Tuning a minibinder against an Acinetobacter SGNH esterase

The surface this binder covers is a patchwork of loops and a short strand, bordered by helices, on an SGNH hydrolase-type esterase domain-containing protein from Acinetobacter. Structures and binding outcomes here all come from computation, and nothing has been measured.

Target sequence: MTKNIRYVALGGCNTIGEVNNMGCAYPEQIAESMGWSLENYGYTMCSTREGMQFFDLKNCKDADVLSIQYGGVDSWLTFKGSPFVLYYPDSPFRKFFRKIVKKIKKIARKFKWHKLVGSINVVPKDEYRKNLQYMLSKSQAKIILLIDTYPNRDMTREKRIMEYNEILEELSDNKRIFHVKNYEILKKDMKKNYDDSTHLSKQGQNIIAGECLDKIKSMTSI

Starting binder, a helical design of 65 residues: SKMRNYLKRALDPRYSPEELNSLSDDELIRKVHIVIKELYGDDDFDEDKFEKFREQVYKNFAGMD

Predicted complex (target, then binder):
């Protein structure tokens, strides 16, 4: 009914639709189905730390509808004391330093340094919750979708990802803030739902969009 | 255009509005492709892979018009 509903999508690579679904990922599908104006702020390798920065920089508090999909990077295991470089806003210095940090982390994983110095999540669960609460408390959106972190081919991550997804359920109220559960559905056929170990196929994107639309339509009288 | 706005938004954290406004659609698509490869640590540019990416982007937005 209302024209010019502003839908903002925050997330990572699968939110922007890398690489085969750019322009037709789940946020675009939702916006087309509902007739909403979309601002897709999906960016590669983003955690909730970057999410808070984009939330402020792009004035996402004024969005009428907000979807948030972070957790893949947040839940990633790294070694204690590993370097961290803020991903955005970008600069030549950050690009250079980020390459060095990625090389150090690749070498650390290859030689399993975490067994020597211990391991932690990139964004620990308490910080993940606080970062989401920041955005939720400031958002004026009437509909907020908290979207599951998707399964990864590396099944050693499953327990940790599910623990982060539990935080989404804890933050949902089923009145304004909805947990969109897609983990188990995507897991049922990862061969068809993924183009590689991490990036969703068109079928995987359609599943997320459908689950989001089901939540949206179940609560609206349009 | 809807595609042009999308491409500029995807590049927005890395490039100034002045630079982005000066680029053609194909140049914008090329920059997106390069940014993705850089973030995954793949600095080797392959023109054939770029052309496939470019074609896929145009197909995706043709379905959205």
């Amino acid at each position: 009914m209302t024209k010019n509903i502003r839908y903002v999508a925050l997330g990572g690579c699968n939110t922007i639709g890398e690489v085969n679904n750019m322009g037709c990922a789940y946020p675009e599908q939702i916006a087309e189905s509902m007739g909403w104006s979309l601002e897709n702020y999906g960016y590669t390798m983003c955690s909730t730390r970057e999410g808070m920065q984009f939330f402020d920089l792009k004035n996402c508090k004024d969005a009428d509808v907000l979807s948030i999909q972070y957790g893949g990077v947040d839940s990633w295991l790294t070694f204690k004391g590993s370097p961290f470089v803020l991903y955005y806003p970008d600069s030549p210095f950050r690009k250079f330093f980020r390459k060095i940090v990625k090389k150090i982390k690749k070498i650390a994983r290859k030689f399993k340094w975490h067994k020597l110095v211990g391991s932690i999540n990139v964004v620990p669960k308490d910080e993940y919750r606080k970062n989401l609460q920041y955005m939720l408390s400031k958002s004026q959106a009437k509909i907020i979708l908290l979207i599951d972190t998707y399964p990864n081919r590396d099944m050693t991550r499953e327990k940790r990802i599910m623990e982060y997804n539990e935080i989404l359920e804890e933050l949902s109220d089923n009145k304004r803030i909805f947990h969109v559960k897609n983990y188990e559905i995507l897991k049922k056929d990862m061969k068809k739902n993924y183009d590689d170990s991490t990036h969703l196929s068109k079928q995987g994107q359609n599943i997320i969009a459908g689950e989001c639309l089901d939540k949206i339509k179940s609560m609206t009288s349009i | 255009s809807k595609m042009r706005n999308y491409l500029k938004r995807a590049l927005d954290p890395r490039y100034s509005p002045e630079e982005l406004n000066s680029l053609s659609d194909d140049e914008l698509i090329r920059k997106v492709h390069i940014v993705i490869k850089e973030l995954y640590g793949d600095d080797d540019f392959d023109e054939d892979k770029f052309e496939k990416f470019r074609e896929q982007v145009y197909k995706n937005f043709a379905g959205m018009d």

The binder meets the target mainly through its first, third and fourth helices. Each round makes swaps in the running best, initially this starting design, and is judged against it. Swaps always refer to binder residues.

Leu39→His/Phe61→His on the target: a probable impairment. In the third helix, Leu39 lies against the target's Thr44 and Tyr87. Histidine keeps Thr44 but trades Tyr87 for a hydrogen bond to Tyr88. In the fourth helix, His61 touches target Gly23 just as the phenylalanine does. Both positions become more polar, which may cost more than the new bond repays. The starting design stays.

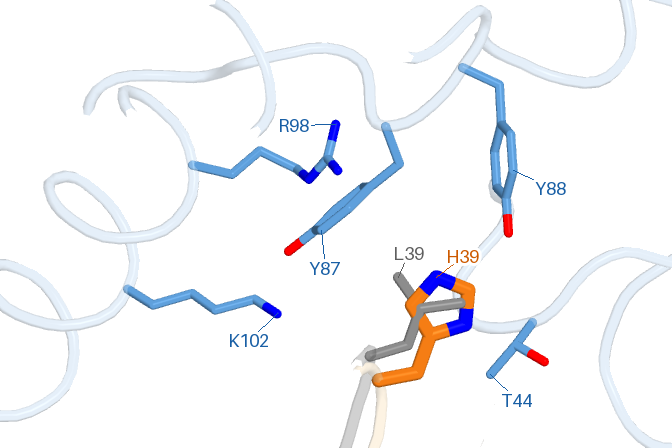
Leu39→His near target Thr44, Tyr87 and Tyr88, with the old side chain gray, the new one orange and target residues blue. Here and below, any dashes link polar atoms that lie close in one sampled model; the text counts only contacts that most of the models share.

The Leu39→Met/Met64→Arg variant is predicted to bind more strongly than the running best. Flexible, unbranched Met39 keeps the target's Thr44 and Tyr87 and also reaches Met45. In the binder's tail, Met64 only grazes target Gly23 and Glu32, whereas arginine hydrogen-bonds to the Gly23 backbone and forms a salt bridge with Glu32. Either gain could account for the result, and both swaps carry forward.

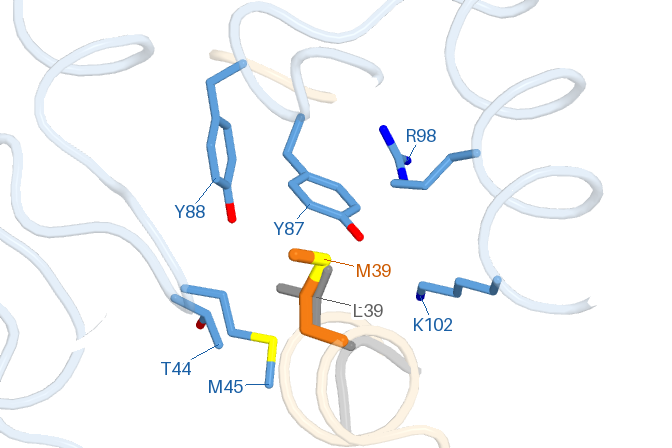
Leu39→Met beside target Thr44, Met45 and Tyr87.

Against the target, the Arg14→Trp/Arg30→Lys form performs better than the running best in the model. Arg14, in the first helix, has a salt bridge with target Asp90 but sits near the like charge of target Arg98. Tryptophan removes that repulsion, hydrogen-bonds to Asp90 and rests against Tyr88. Position 30 makes no lasting contact with either side chain, so Trp14 is the likelier contributor, though it is not tested alone. Both are kept.

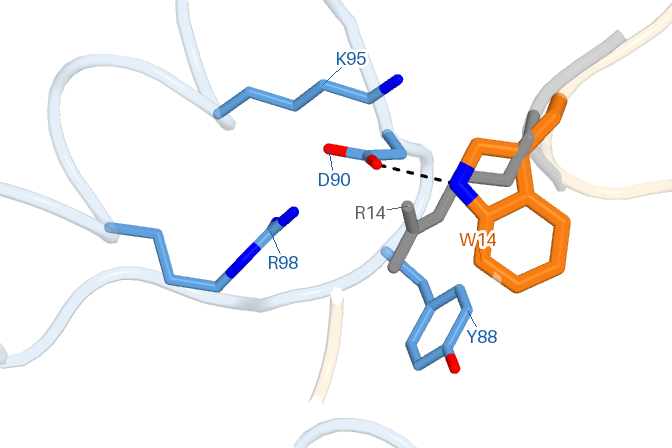
Arg14→Trp with target Tyr88, Asp90, Lys95 and Arg98.

The prediction for Pro13→Ala/Met39→Leu is greatly impaired binding. Pro13, in the first helix, nestles among the target's Tyr43, Phe54 and Tyr88. Alanine loses Phe54, although its backbone hydrogen-bonds to Asp90. Leu39 gives up the methionine's contacts with target Met45, Tyr88 and Lys102. Thinner packing at both sites is a plausible cause, and the pair is dropped.

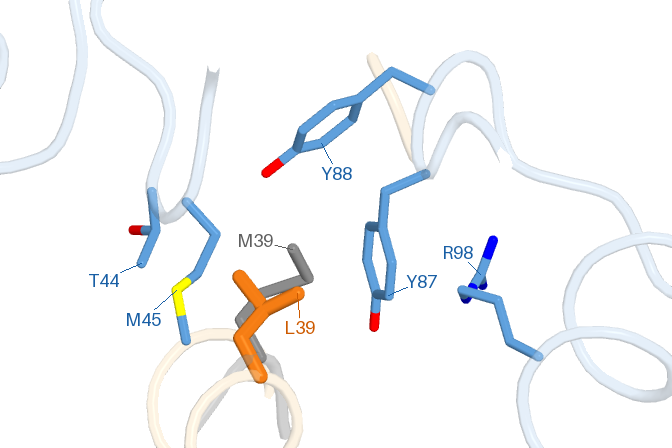
Met39→Leu near target Thr44, Met45, Tyr87 and Tyr88.

Next is Trp14→Lys/Phe53→Asn, probably far looser than the running best. Lys14 forms a salt bridge with target Asp90 but puts positive charge back beside Arg98. In the fourth helix, Phe53 covers target Val19 and Met22, while asparagine hydrogen-bonds to the Val19 backbone and leaves Met22. Binder Ile36 loses Met22 too. The new polar bonds apparently cannot make up for two aromatic rings, so neither swap stays.

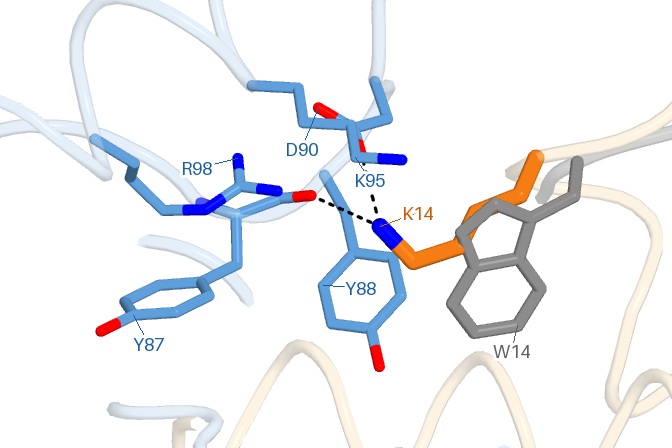
Trp14→Lys with target Tyr88, Asp90 and Arg98.

Ile36→Phe/Asn60→His comes out as strongly affinity-reducing in the prediction. In the running best, Ile36 of the third helix touches target Glu18 and Met22, and Asn60 of the fourth hydrogen-bonds to the backbone of target Asn20 and Met22. The variant cannot be placed reliably on the target, so there are no new contacts to read. Larger rings may crowd this loop, but that is a guess. The pair is discarded.

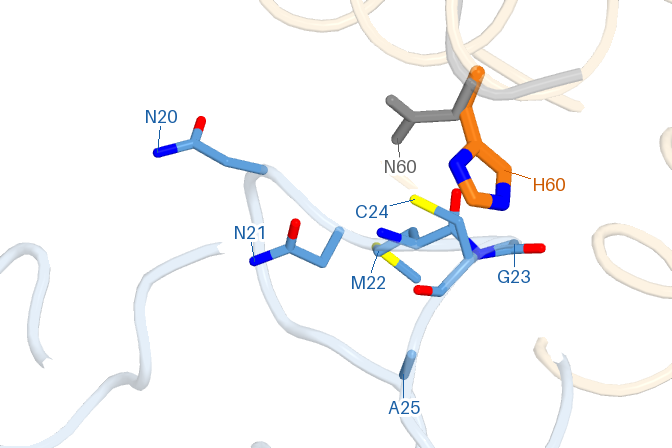
Asn60→His near target Asn20, Met22 and Cys24, with the variant laid onto the earlier design's pose.

For Ile36→Gln/Tyr40→Arg, the call is a probable improvement. Gln36 keeps the isoleucine's contacts with target Glu18 and Met22. One helical turn along, Tyr40 hydrogen-bonds to target Glu18 and His199 and touches Thr44, and arginine exchanges all that for a salt bridge with Glu18. Some packing by binder Val32, Met39 and Phe53 also goes. The charge pair, with a polar neighbour, may suit this acidic spot well enough to outweigh the losses. Both swaps carry forward.

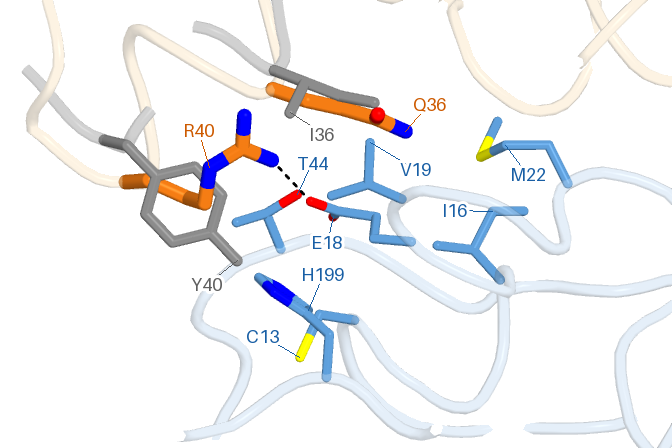
Tyr40→Arg and Ile36→Gln around target Glu18, Met22, Thr44 and His199.

The Glu38→Asp/Phe50→Tyr variant is expected to bind about as strongly as the running best. Asp38, in the third helix, finds a salt bridge with target Lys95 that the glutamate lacks. Position 50, in the fourth helix, stays clear of the target either way. Salt bridges exposed to water often add little, which may be the case here. The running best is unchanged.

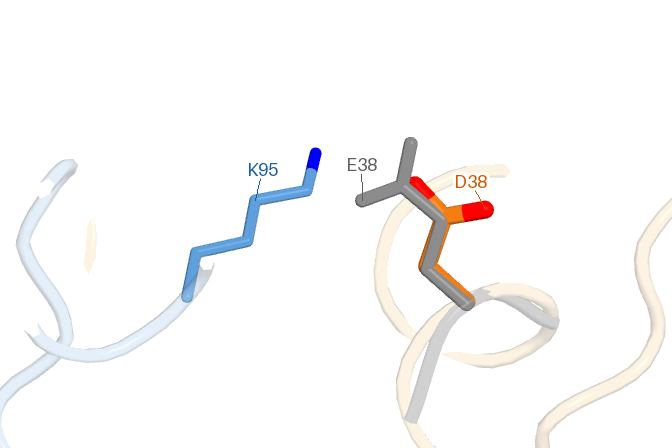
Glu38→Asp with target Lys95.

With Ser16→Pro/Glu47→Gln, modelled performance is on a par with the running best. Neither position 16, in a loop, nor position 47, in the fourth helix, engages the target before or after. Binder Trp14 picks up target Tyr43, with no evident benefit. This fits with swaps away from the interface, and they are not kept.

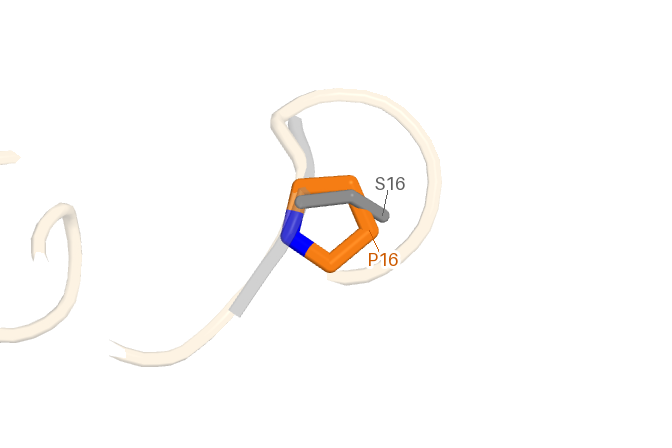
Ser16→Pro, with no target residue close enough to draw.

The model's answer for Ala10→Ile/Arg64→His is impaired binding. Ala10, in the first helix, just brushes target Tyr43, while isoleucine reaches Ile16. Meanwhile binder Pro13 loses target Phe54. His64 lets go of the target, giving up both the Gly23 hydrogen bond and the Glu32 salt bridge. These losses seem to outweigh the added hydrophobic contact, and the pair is dropped.

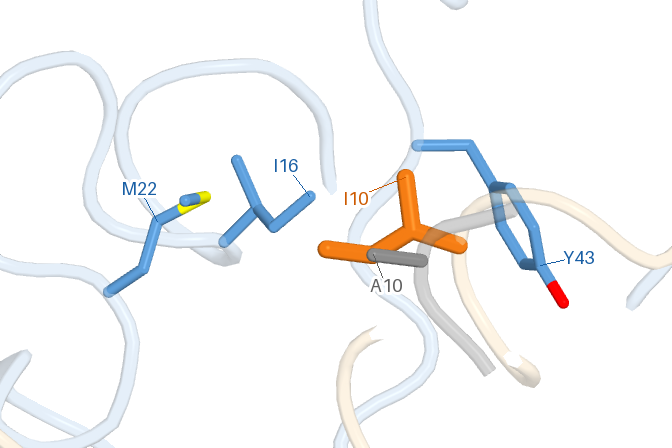
Ala10→Ile near target Ile16, Met22 and Tyr43.

Then comes Arg9→Met/Gln56→Leu, probably much looser than the running best. Arg9, in the first helix, lies along the target strand at Glu39, Asn40 and Tyr41, with a backbone hydrogen bond to Tyr43. Methionine preserves all of this, and Leu56 in the fourth helix touches target Asn20 as the glutamine does. The contacts therefore don't explain the drop, though both swaps put greasy side chains against polar surface. Neither is retained.

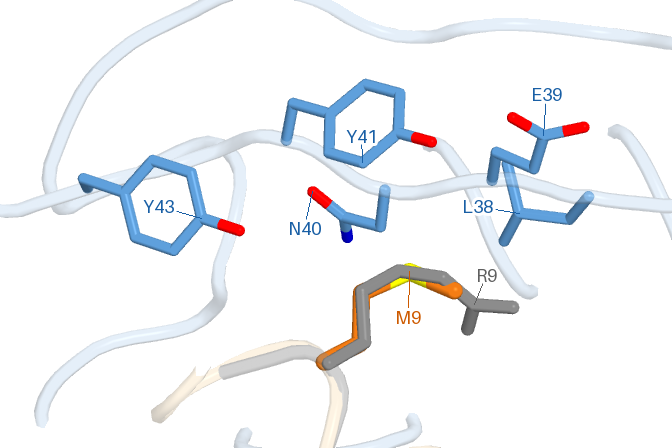
Arg9→Met along target Glu39, Asn40, Tyr41 and Tyr43.

Gln36→Lys/Arg64→Met is computed to be sharply affinity-reducing. Lys36 keeps target Glu18 and Met22 and adds a salt bridge to Glu18, while Met64 loses the tail's hold on target Gly23 and Glu32. Since binder Arg40 already pairs with Glu18, another positive charge may be redundant or repel its neighbour. The loss cannot be pinned on either swap alone, and both are rejected.

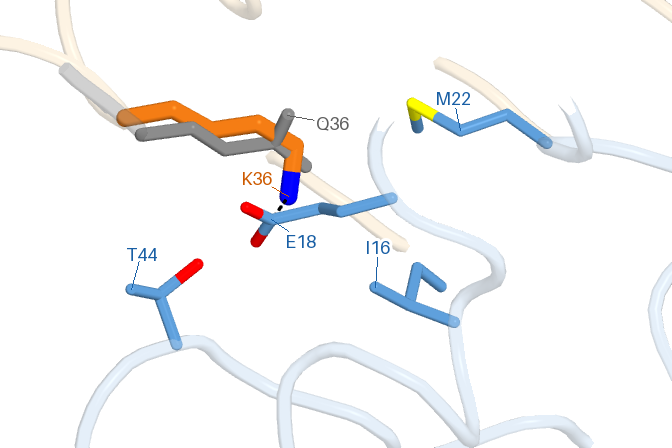
Gln36→Lys beside target Glu18 and Met22.

On this target, Arg9→Ala/Pro13→Phe is probably a large impairment. Ala9 abandons the target's strand and only skims Tyr43. Phe13 keeps the proline's partners and adds target Lys58 and Pro89, but binder Gln36 slips off Met22. The bigger ring evidently does not compensate for the shortened side chain at position 9, and it might itself be too bulky. The running best stands.

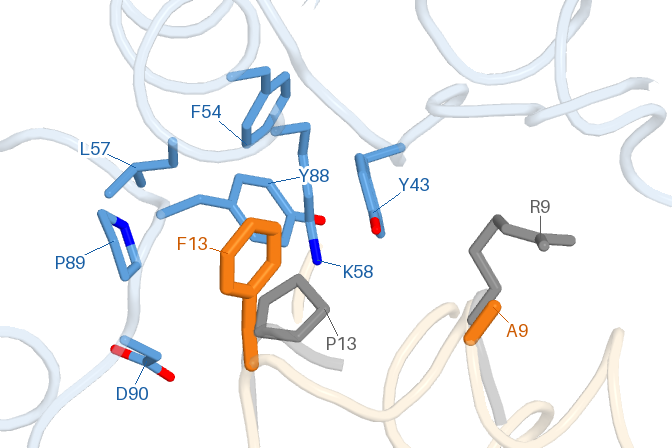
Pro13→Phe and Arg9→Ala, with target Tyr43, Phe54, Lys58, Tyr88 and Pro89.

The Met39→Trp/Arg40→Trp variant should bind far less strongly than the running best, according to the model. Trp39 keeps target Thr44, Tyr87 and Arg98, trading Tyr88 for Met45. Trp40 leans on target His199 and forfeits the Glu18 salt bridge. Binder Arg9 and Gln36 also shed contacts, suggesting that the adjacent bulky rings disturb the fit more widely. Neither goes forward.

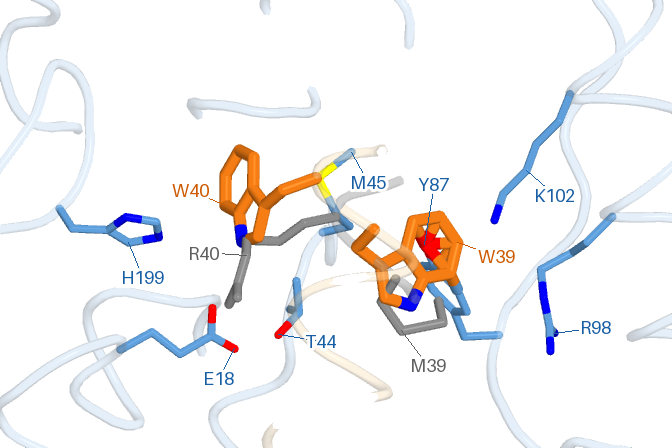
Met39→Trp and Arg40→Trp among target Glu18, Thr44, Met45, Tyr87 and His199.

The Arg9→Ile/Val57→Thr form fares far worse than the running best in the prediction. Short, branched Ile9 keeps target Tyr41 and the backbone bond to Tyr43 but no longer reaches Glu39 or Asn40. In the fourth helix, Thr57 loses the valine's faint contact with target Met22. Methionine, alanine and isoleucine at position 9 have each accompanied a large predicted drop, hinting that arginine's charge matters as well as its length. The pair is dropped.

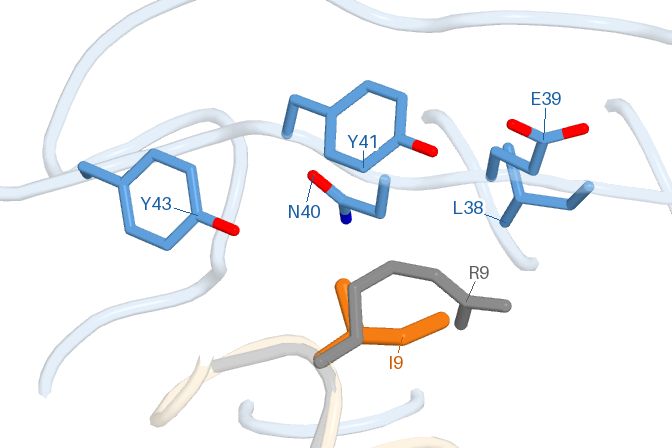
Arg9→Ile along target Glu39, Asn40, Tyr41 and Tyr43.

For Pro13→Ala/Gln36→Arg, the calculation gives severely impaired binding. Ala13 holds only target Tyr88, losing Tyr43 and Phe54. Arg36 keeps the glutamine's contacts and adds a salt bridge to target Glu18, much as lysine does. Each of these ideas has already appeared in a poorly ranked pair, so lost proline packing and crowded positive charge both remain suspects. Neither swap is kept.

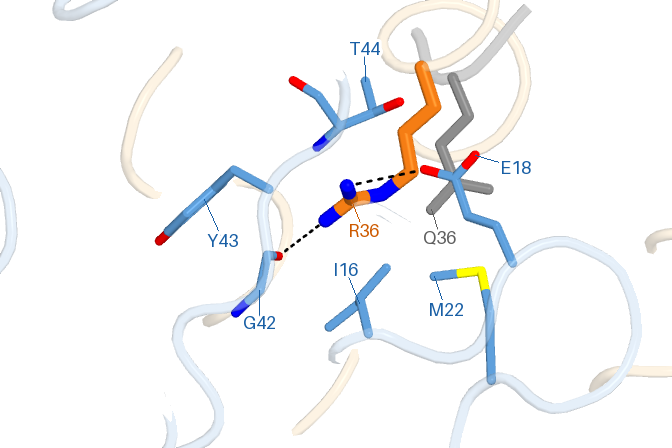
Gln36→Arg near target Glu18, Met22 and Thr44.

Tyr6→Met/Ala10→Phe is probably indistinguishable from the running best. Tyr6, in the first helix, hydrogen-bonds to the backbone of target Ile16 and Gly23 and touches Met22, while methionine retains only Met22. One turn away, Phe10 settles against target Ile16 and Tyr43, with a backbone hydrogen bond to Tyr43, though binder Pro13 loses Phe54 and Tyr88. The new ring may offset the removed one. The running best remains.

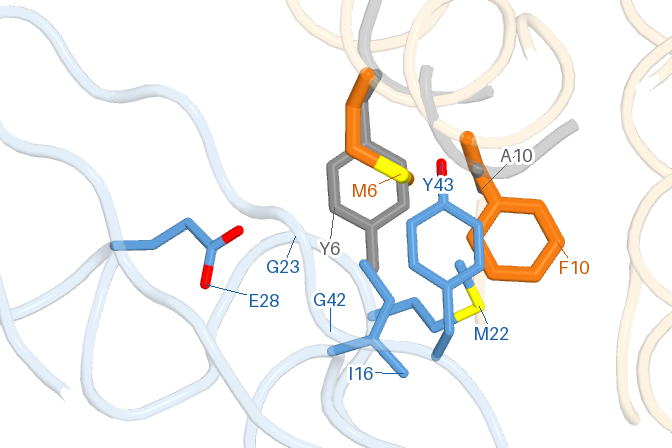
Tyr6→Met and Ala10→Phe around target Ile16, Met22, Gly23 and Tyr43.

Trp14→Tyr/Arg64→Phe is predicted to be roughly affinity-neutral. Tyr14 leaves target Asp90 but both touches and hydrogen-bonds to Tyr88. Phe64 loses the arginine's polar bonds yet still rests against target Glu32, unlike histidine or methionine in their rounds. Another aromatic ring seems acceptable at position 14, and the tail's salt bridge appears dispensable in this combination. The swaps are not adopted.

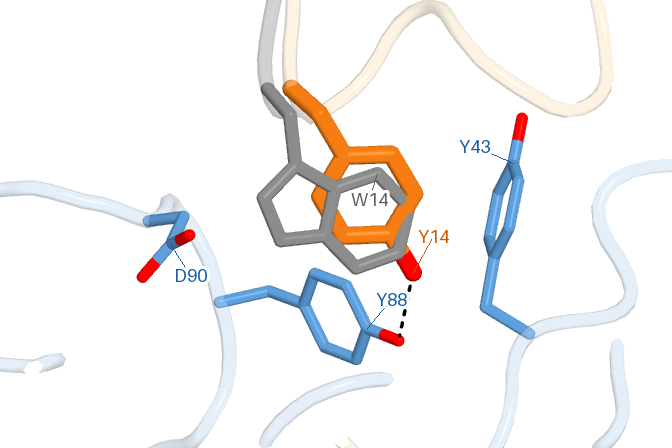
Trp14→Tyr with target Tyr43, Tyr88 and Asp90.

The best design overall is the one from round seven, carrying Arg14→Trp/Arg30→Lys/Ile36→Gln/Leu39→Met/Tyr40→Arg/Met64→Arg. It is predicted to bind far better than the start, with a confidently modelled interface.

Final binder: SKMRNYLKRALDPWYSPEELNSLSDDELIKKVHIVQKEMRGDDDFDEDKFEKFREQVYKNFAGRD

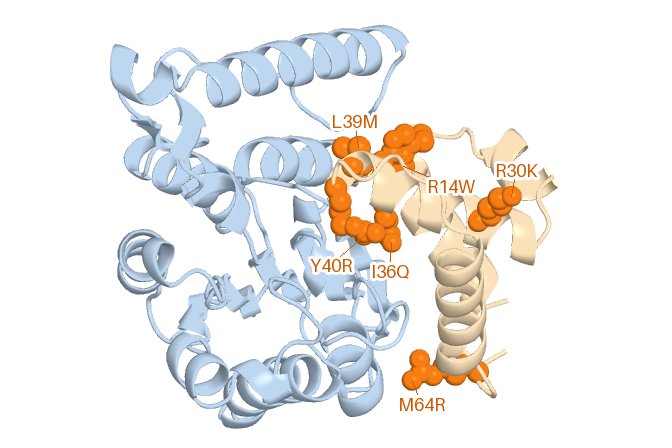
The final complex, with the target pale blue, the binder pale orange and side chains that differ from the start as orange spheres.

So what does this target want? Since every round pairs swaps, single-position preferences are inferences. On the first helix, the predictions favor Arg9 along the target's strand, Pro13 among target Tyr43, Phe54 and Tyr88, and an uncharged aromatic at position 14 beside Tyr88. Binder Asp12 keeps its salt bridge with target Lys58, though it is never varied. A ring near target Ile16 also looks useful, from either Tyr6 or Phe10.

On the third helix, they favor flexible Met39 over target Thr44 and Tyr87, and Arg40 paired with target Glu18, with neutral Gln36 alongside. The fourth helix does best as it starts, with Phe53, Gln56, Asn60 and Phe61 covering the target loop from Asn20 to Cys24. The tail benefits from staying in touch with target Glu32, through arginine or possibly phenylalanine.

The predictions argue against positive charge at binder positions 14 and 36, against replacing Arg9 or Pro13, and against the paired bulky rings tried at 36 and 60 or at 39 and 40. An extra salt bridge is not enough to make a swap favorable here, particularly when it comes with lost packing or a like charge next door.